Reshaping a nanobody against glutaredoxin 4

The target was glutaredoxin 4, a small protein from Buchnera aphidicola subsp. Schizaphis graminum, a bacterial symbiont of aphids. The site spanned a pair of strands and the helices and loops around them, mixing hydrophobic side chains, glutamates and exposed backbone. All structures and outcomes here were computed, and none was checked in the laboratory.

Target sequence: MNVIEKIERQIKDNIILIYMKGTPQSPSCGFSAQAVQALSICGEKFAYVDILENLDIRKELPRYANWPTFPQLWIKGELIGGCSIILEMLENGELKKIISNAVLNSK

Starting nanobody: QVQLAESGGGLVQPGGSLRLSCSASGGYFIPSSMGWYRQAPGKQRELVASISRVGRGKTNYADSVKGRFTISRDNVEKRVYLEMNNLKPEDTAVYYCNAKRLGIDYWGQGTQVTVSS

Co-folded model of the target and the binder:
């Protein structure tokens, strides 16, 4: 499976998916740590991909998404944003709304 | 709050060309696709063209504009463009910029395109 097909499968198969440096239990950078903490506050389960363990994805996802940085939050196959967008959406309440609606409407 | 701003509409003779531009703004807004719809008086709003964000940008065109209109994007500036060539009187309508995120449509104010002698 080529890298683009792998990415498309990951974002299709996971309603809420974060690409990050490290894991939710052990983030490897401050931006990933803040983003995953914001996601955890929203109270829904989510998947992750540690791009330090997936160097093919680390190289190709920025080009595929047209978004140069990590972390990247994807919901229902759509890029939502990186750390600063995630934190802004948490602050204004929109992140929880988007996540809750995505889980409810996942059929 | 999401805001879409259109420009480039106007009056043109049959066979002429116009280029529409639309920019999307908002601190946390990343659309999954952007595009153009149009609405002539007494008719329903219809898709003209759309382009997705990911990859090379998959496009979709109404049959009535294929070969005459070209959609393109600039993700850095959060803009979408519609180049309209060989315009016909039946292309006369208000053209609306559209953006989609998670199944929700966002709309601009519209820009008038009039193709008339």
């Amino acid at each position: 499976m080529n890298v683009i097909e792998k990415i498309e499968r990951q974002i299709k198969d996971n309603i809420i998916l974060i690409y990050m440096k490290g894991t939710p239990q052990s983030p490897s950078c401050g931006f990933s740590a803040q983003a995953v903490q914001a996601l955890s506050i929203c109270g829904e389960k989510f998947a992750y991909v540690d791009i330090l363990e997936n160097l093919d994805i680390r190289k190709e996802l920025p080009r595929y998404a047209n978004w140069p940085t990590f972390p990247q939050l994807w919901i229902k196959g759509e890029l939502i944003g990186g750390c600063s967008i995630i934190l802004e959406m948490l602050e204004n309440g929109e992140l929880k709304k988007i996540i809750s609606n995505a889980v409810l409407n996942s059929k | 709050q999401v805001q879409l701003a259109e420009s480039g509409g106007g009056l043109v003779q049959p066979g002429g060309s116009l280029r529409l531009s639309c920019s999307a703004s908002g601190g946390y807004f990343i659309p999954s696709s952007m595009g153009w719809y149009r609405q002539a008086p007494g008719k329903q709003r219809e898709l003209v063209a759309s382009i997705s964000r990911v990859g090379r940008g998959k496009t979709n065109y109404a049959d009535s504009v294929k070969g005459r209109f070209t959609i393109s994007r600039d993700n850095v500036e959060k803009r979408v463009y519609l180049e309209m060539n060989n315009l016909k009187p039946e292309d006369t309508a208000v053209y609306y910029c559209n953006a989609k995120r998670l199944g929700i449509d966002y709309w601009g104010q519209g820009t008038q395109v009039t193709v008339s002698s």

Residues are numbered sequentially along each chain, without an antibody scheme. Initially, the nanobody's CDR1 loop lay near target Trp67 and Ile85, CDR2 ran beside target Tyr64 to Asn66, and CDR3 reached target Ile80 and Glu94. Each variant was built on and compared with the current lead, the best design up to that point.

The first variant, R53F, V54S and I104V, had far lower predicted affinity. Binder Arg53 had hydrogen-bonded to the backbone of target Ala65 and Asn66, which a phenylalanine side chain cannot do, and Val54 had rested against target Tyr64 and Trp74. The variant could not be placed reliably, so its new contacts were unknown.

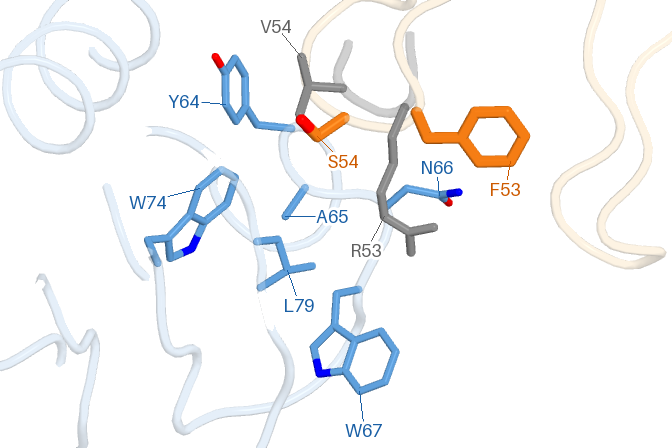
V54S and R53F near target Tyr64, Asn66 and Trp74, with old side chains gray, new ones orange and target residues blue. Here and below, any dashes link polar atoms that lie close in one sampled model; a bond that most other predictions lack is treated as absent in the text.

Combining S32V, R53H and L102I was predicted to diminish binding sharply. Binder Ser32 had hydrogen-bonded to target Glu78, while Leu102 had nestled among target Ile75, Glu78, Ile80 and Ile98. With all three loops altered and no dependable model of the complex, no single cause could be identified.

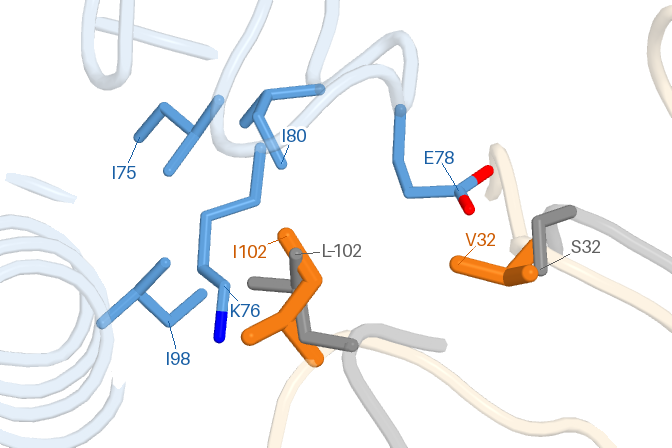
L102I and S32V beside target Ile75, Glu78, Ile80 and Ile98.

With I30V, V54A and R56F, predicted affinity increased, and this variant became the current lead. Binder Arg56 had made no lasting contact, whereas Phe56 lay against target Ile4, Arg63 and Tyr64 and formed a backbone hydrogen bond with Tyr64. The smaller Val30 and Ala54 kept their aromatic partners on the target. Burying the new ring plausibly helped, though its effect was not isolated.

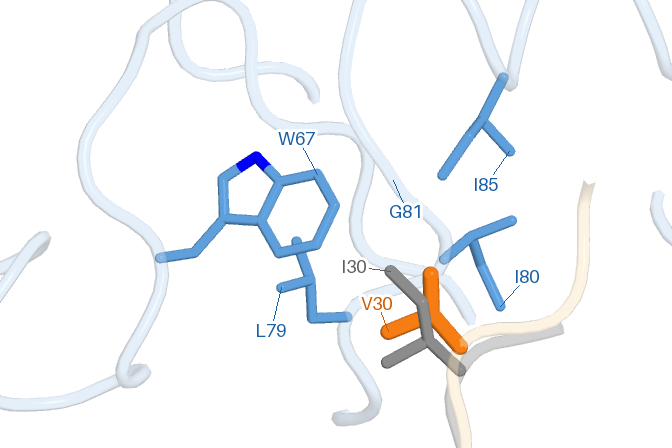
I30V among target Trp67, Leu79, Ile80 and Ile85.

Y28T, S52K, R53Q and K100R together were predicted to boost binding, and all were carried forward. Binder Gln53 hydrogen-bonded to the backbone of both target Ala65 and Asn66, where arginine in the previous lead reached only Asn66. An amide, able to donate and accept, may suit this exposed backbone. Thr28 stayed against target Glu88, while binder positions 52 and 100 remained outside the interface.

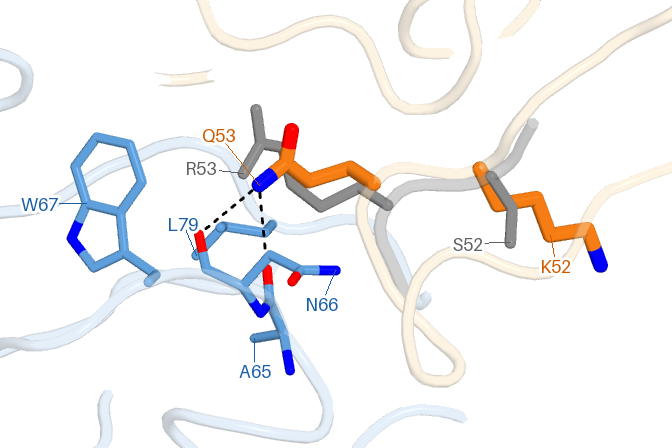
R53Q and S52K with target Ala65, Asn66 and Trp67.

F29S, V30I, K52R and F56G lowered predicted affinity greatly. Binder Gly56 kept the backbone bond to target Tyr64 but lost all the ring's packing, and Gln53 lost a bond to target Asn66. New contacts from Ser29 to target Ile80 and Met89 apparently could not compensate.

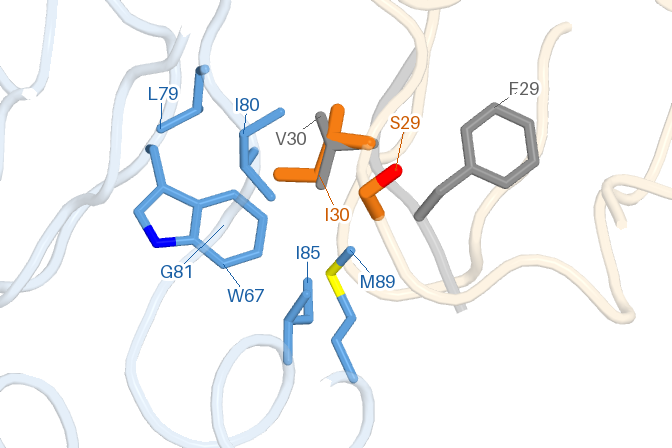
V30I and F29S near target Trp67, Ile80 and Met89.

The set F56M, L102Y and G103K was expected to hurt badly. Binder Met56 retained side-chain contact with target Ile4 but not Arg63 or Tyr64, and Tyr102 no longer reached target Ile75. A bulky, polar-tipped ring may fit that hydrophobic patch less well than leucine.

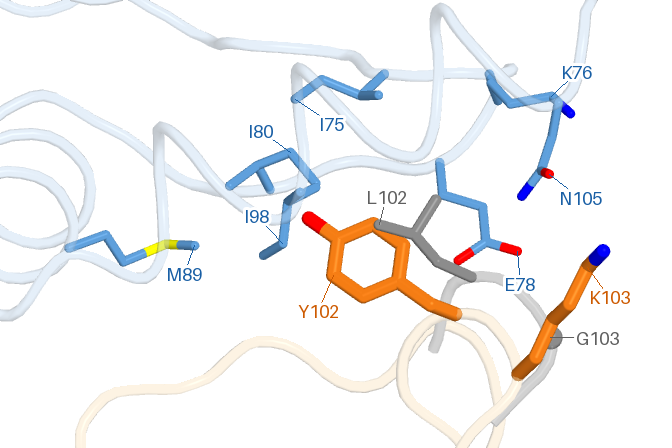
L102Y and G103K around target Ile75, Glu78 and Ile98.

For V30Y, S32R and Q53F, predicted affinity was lower. Binder Phe53 gave up glutamine's hydrogen bonds to target Ala65 and Asn66, although Tyr30 now bonded there and Arg32 formed a salt bridge with target Glu78. Binder Ala54 and Phe56 each lost an interaction with target Tyr64, suggesting a poorly seated CDR2.

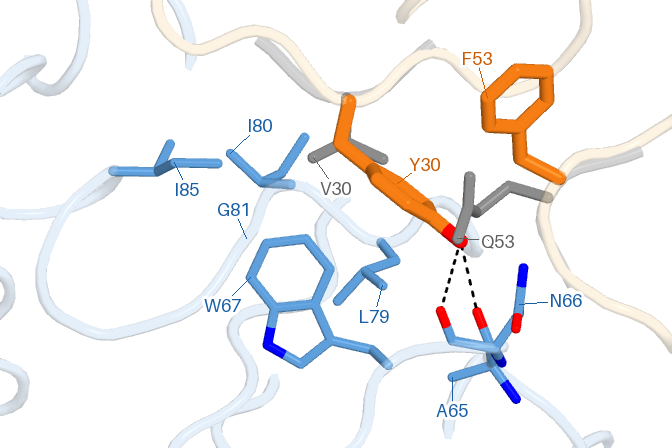
V30Y and Q53F beside target Ala65, Asn66, Trp67 and Leu79.

A variant carrying T28S, V30I and F56G showed decreased predicted affinity. Binder Ser28 gained a hydrogen bond to target Glu88, but Gly56 only grazed target Tyr64. Removing the ring again seemed the likeliest cost.

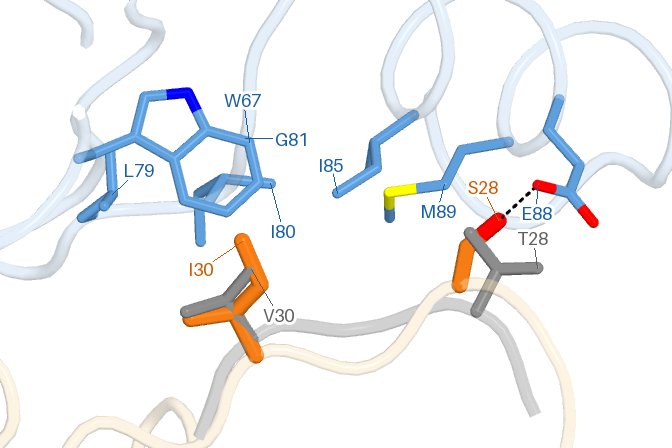
V30I and T28S near target Trp67, Ile85 and Glu88.

V30P, Q53L and G55L were predicted to be harmful as a group. Binder Pro30 merely brushed target Trp67 and Ile80, where valine had sat firmly. Leu53 touched target Leu79 but lacked the amide that had bonded to the target backbone. These losses may have outweighed Leu55's added contact with target Tyr64.

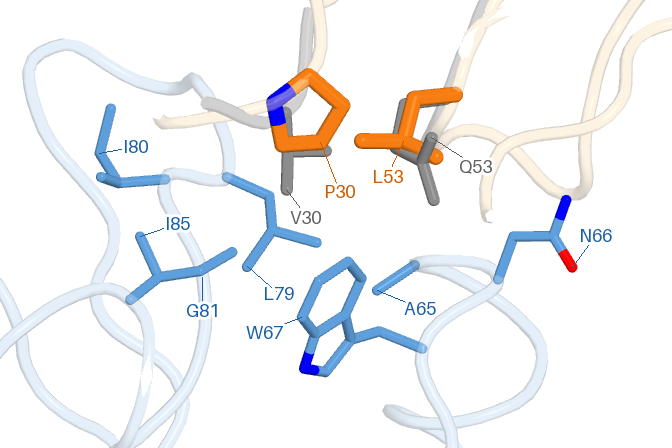
Q53L and V30P with target Asn66, Trp67, Leu79 and Ile80.

After V30A, S32Q and L102I, predicted affinity decreased steeply. Of leucine's target partners, binder Ile102 kept only Ile98, perhaps because branching closer to the backbone gave it an unsuitable shape. Ala30 also fell short of target Ile80, and binder Arg101 lost its salt bridge to target Glu94.

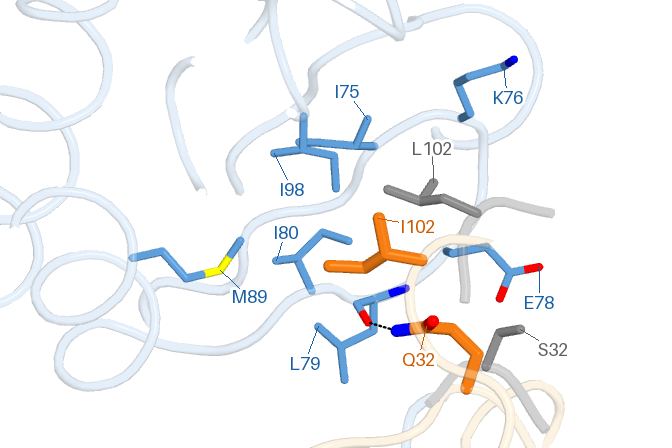
L102I and S32Q among target Ile75, Glu78, Leu79 and Ile98.

Introducing T28Y, Q53R and R101Q was predicted to diminish binding. Binder Arg53 missed the bond to target Ala65, Gln101 gave up the salt bridge with target Glu94, and Val30 slipped off target Ile80. Tyr28 covered more of the target than threonine had, but apparently did not offset these changes.

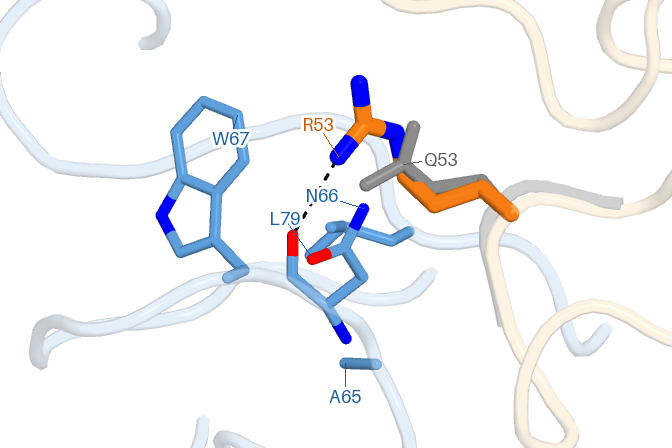
Q53R beside target Ala65, Asn66 and Trp67.

V30F, F56Y and G103K gave lower predicted affinity. Binder Tyr56 preserved phenylalanine's contacts and added a hydrogen bond to target Glu60, while Lys103 hardly engaged the target. Phe30 lost valine's contact with target Ile80, a possible cause, but the contacts did not clearly explain the result.

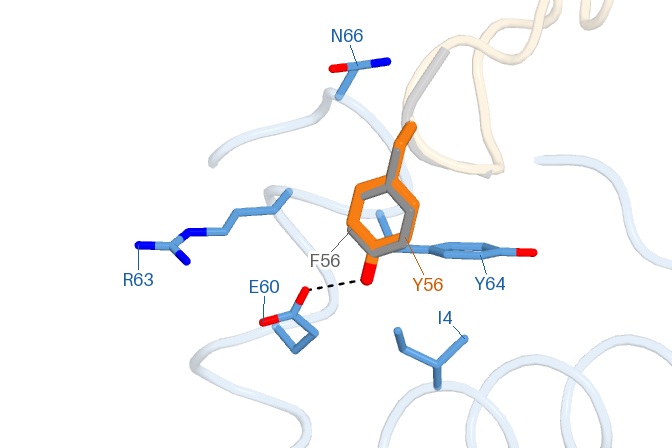
F56Y near target Ile4, Glu60, Arg63 and Tyr64.

Together, S32K, F56V and R101V were predicted to be very harmful. The nanobody moved on the target, and binder Val56 held only target Ile4. Lys32 lost serine's hydrogen bond to target Glu78 without forming a salt bridge, Val101 lost touch with target Glu94, and the side chain of Gln53 left its usual backbone partners.

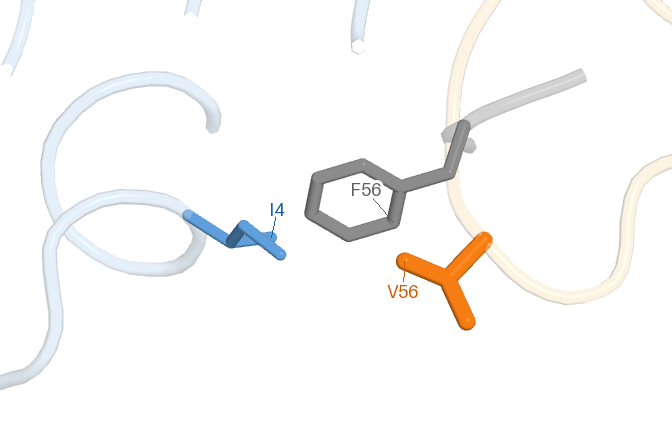
F56V beside target Ile4, with the old binder overlaid on the new pose.

With F56M, R101K and L102F, predicted affinity decreased. Binder Phe102 kept leucine's partners, and Lys101 moved the salt bridge from target Glu94 to Glu78. The cost may instead have come from Met56 losing side-chain contact with target Tyr64 and Val30 leaving target Ile80.

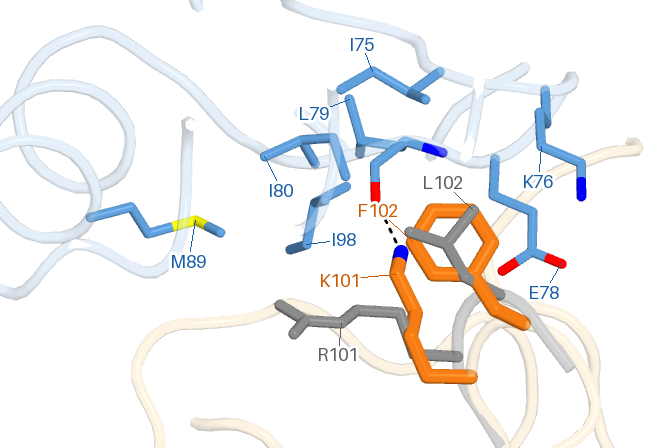
L102F and R101K around target Ile75, Glu78, Leu79 and Ile98.

P31I, G55A and R101Q were predicted to be helpful, and the variant became the current lead. Binder Ala55 kept glycine's backbone bond to target Tyr64 and added a methyl group against that residue. Ile31 made no lasting contact, but removing proline may have let CDR1 settle, since binder Phe29 now met target Ile80 and Met89 and Thr28 hydrogen-bonded to target Glu94. The gain came even though Gln101 made no salt bridge.

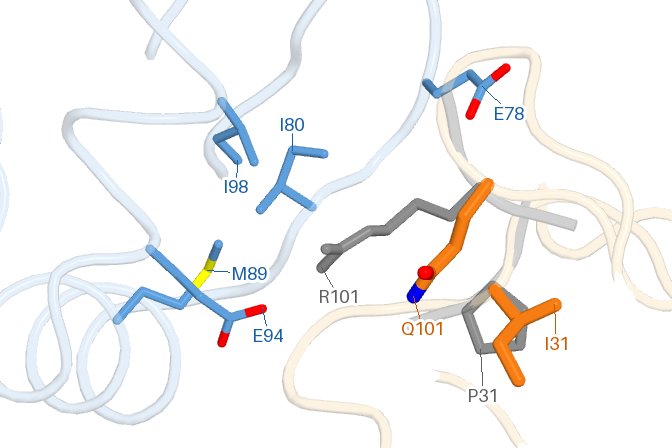
R101Q and P31I with target Glu78, Ile80, Met89 and Glu94.

The substitutions F29S, V30I, I31L and F56G were expected to hurt. Binder Ile30 touched more of the target than valine had, but Ser29 no longer reached target Ile98, Gly56 lost the ring's contacts, and Ser32 lost its hydrogen bond to target Glu78. Removing both aromatic side chains probably left too little surface buried.

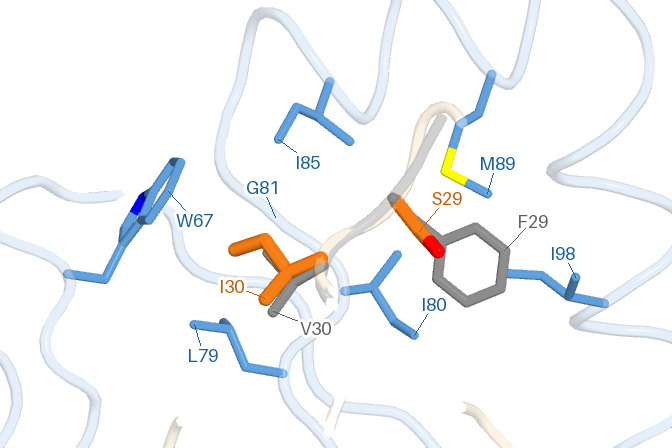
V30I and F29S among target Trp67, Ile80, Met89 and Ile98.

The best design overall was the one completed by P31I, G55A and R101Q, with far higher predicted affinity than the start. It also carried Y28T, I30V, S52K, R53Q, V54A, R56F and K100R.

Final nanobody: QVQLAESGGGLVQPGGSLRLSCSASGGTFVISSMGWYRQAPGKQRELVASIKQAAFGKTNYADSVKGRFTISRDNVEKRVYLEMNNLKPEDTAVYYCNARQLGIDYWGQGTQVTVSS

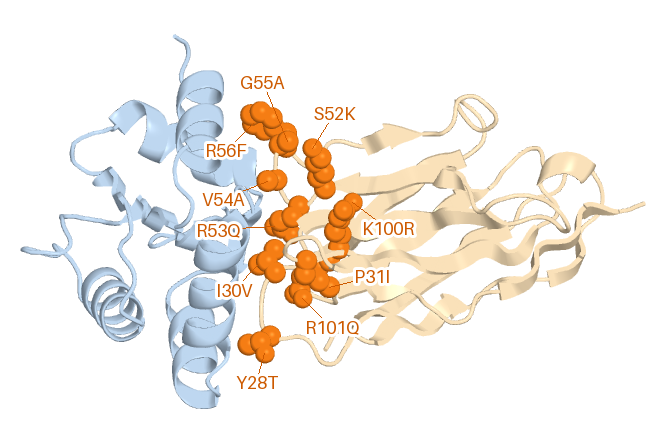
The final complex, with the target pale blue, the binder pale orange and side chains that differ from the start as orange spheres.

For this target, the predictions favored hydrophobic anchors supported by backbone hydrogen bonds. The main anchors appeared to be an aromatic ring at binder position 56, against target Ile4, Arg63 and Tyr64, and leucine at 102, among target Ile75, Ile80 and Ile98. In CDR2, the models preferred glutamine at 53 for the backbone of target Ala65 and Asn66, with small alanines at 54 and 55 beside target Tyr64. In CDR1, they preferred Phe29 and a compact Val30 around target Ile80, flanked by the small hydroxyl side chains of Thr28 and Ser32 for target Glu94 and Glu78.

The predictions argued against removing the ring at binder position 56, putting a hydrophobic residue at 53, placing an aromatic residue or proline at 30, enlarging Ser32 or reshaping Leu102. The salt bridge from position 101 appeared dispensable. Because substitutions always came in groups, each of these preferences remained an inference from combinations.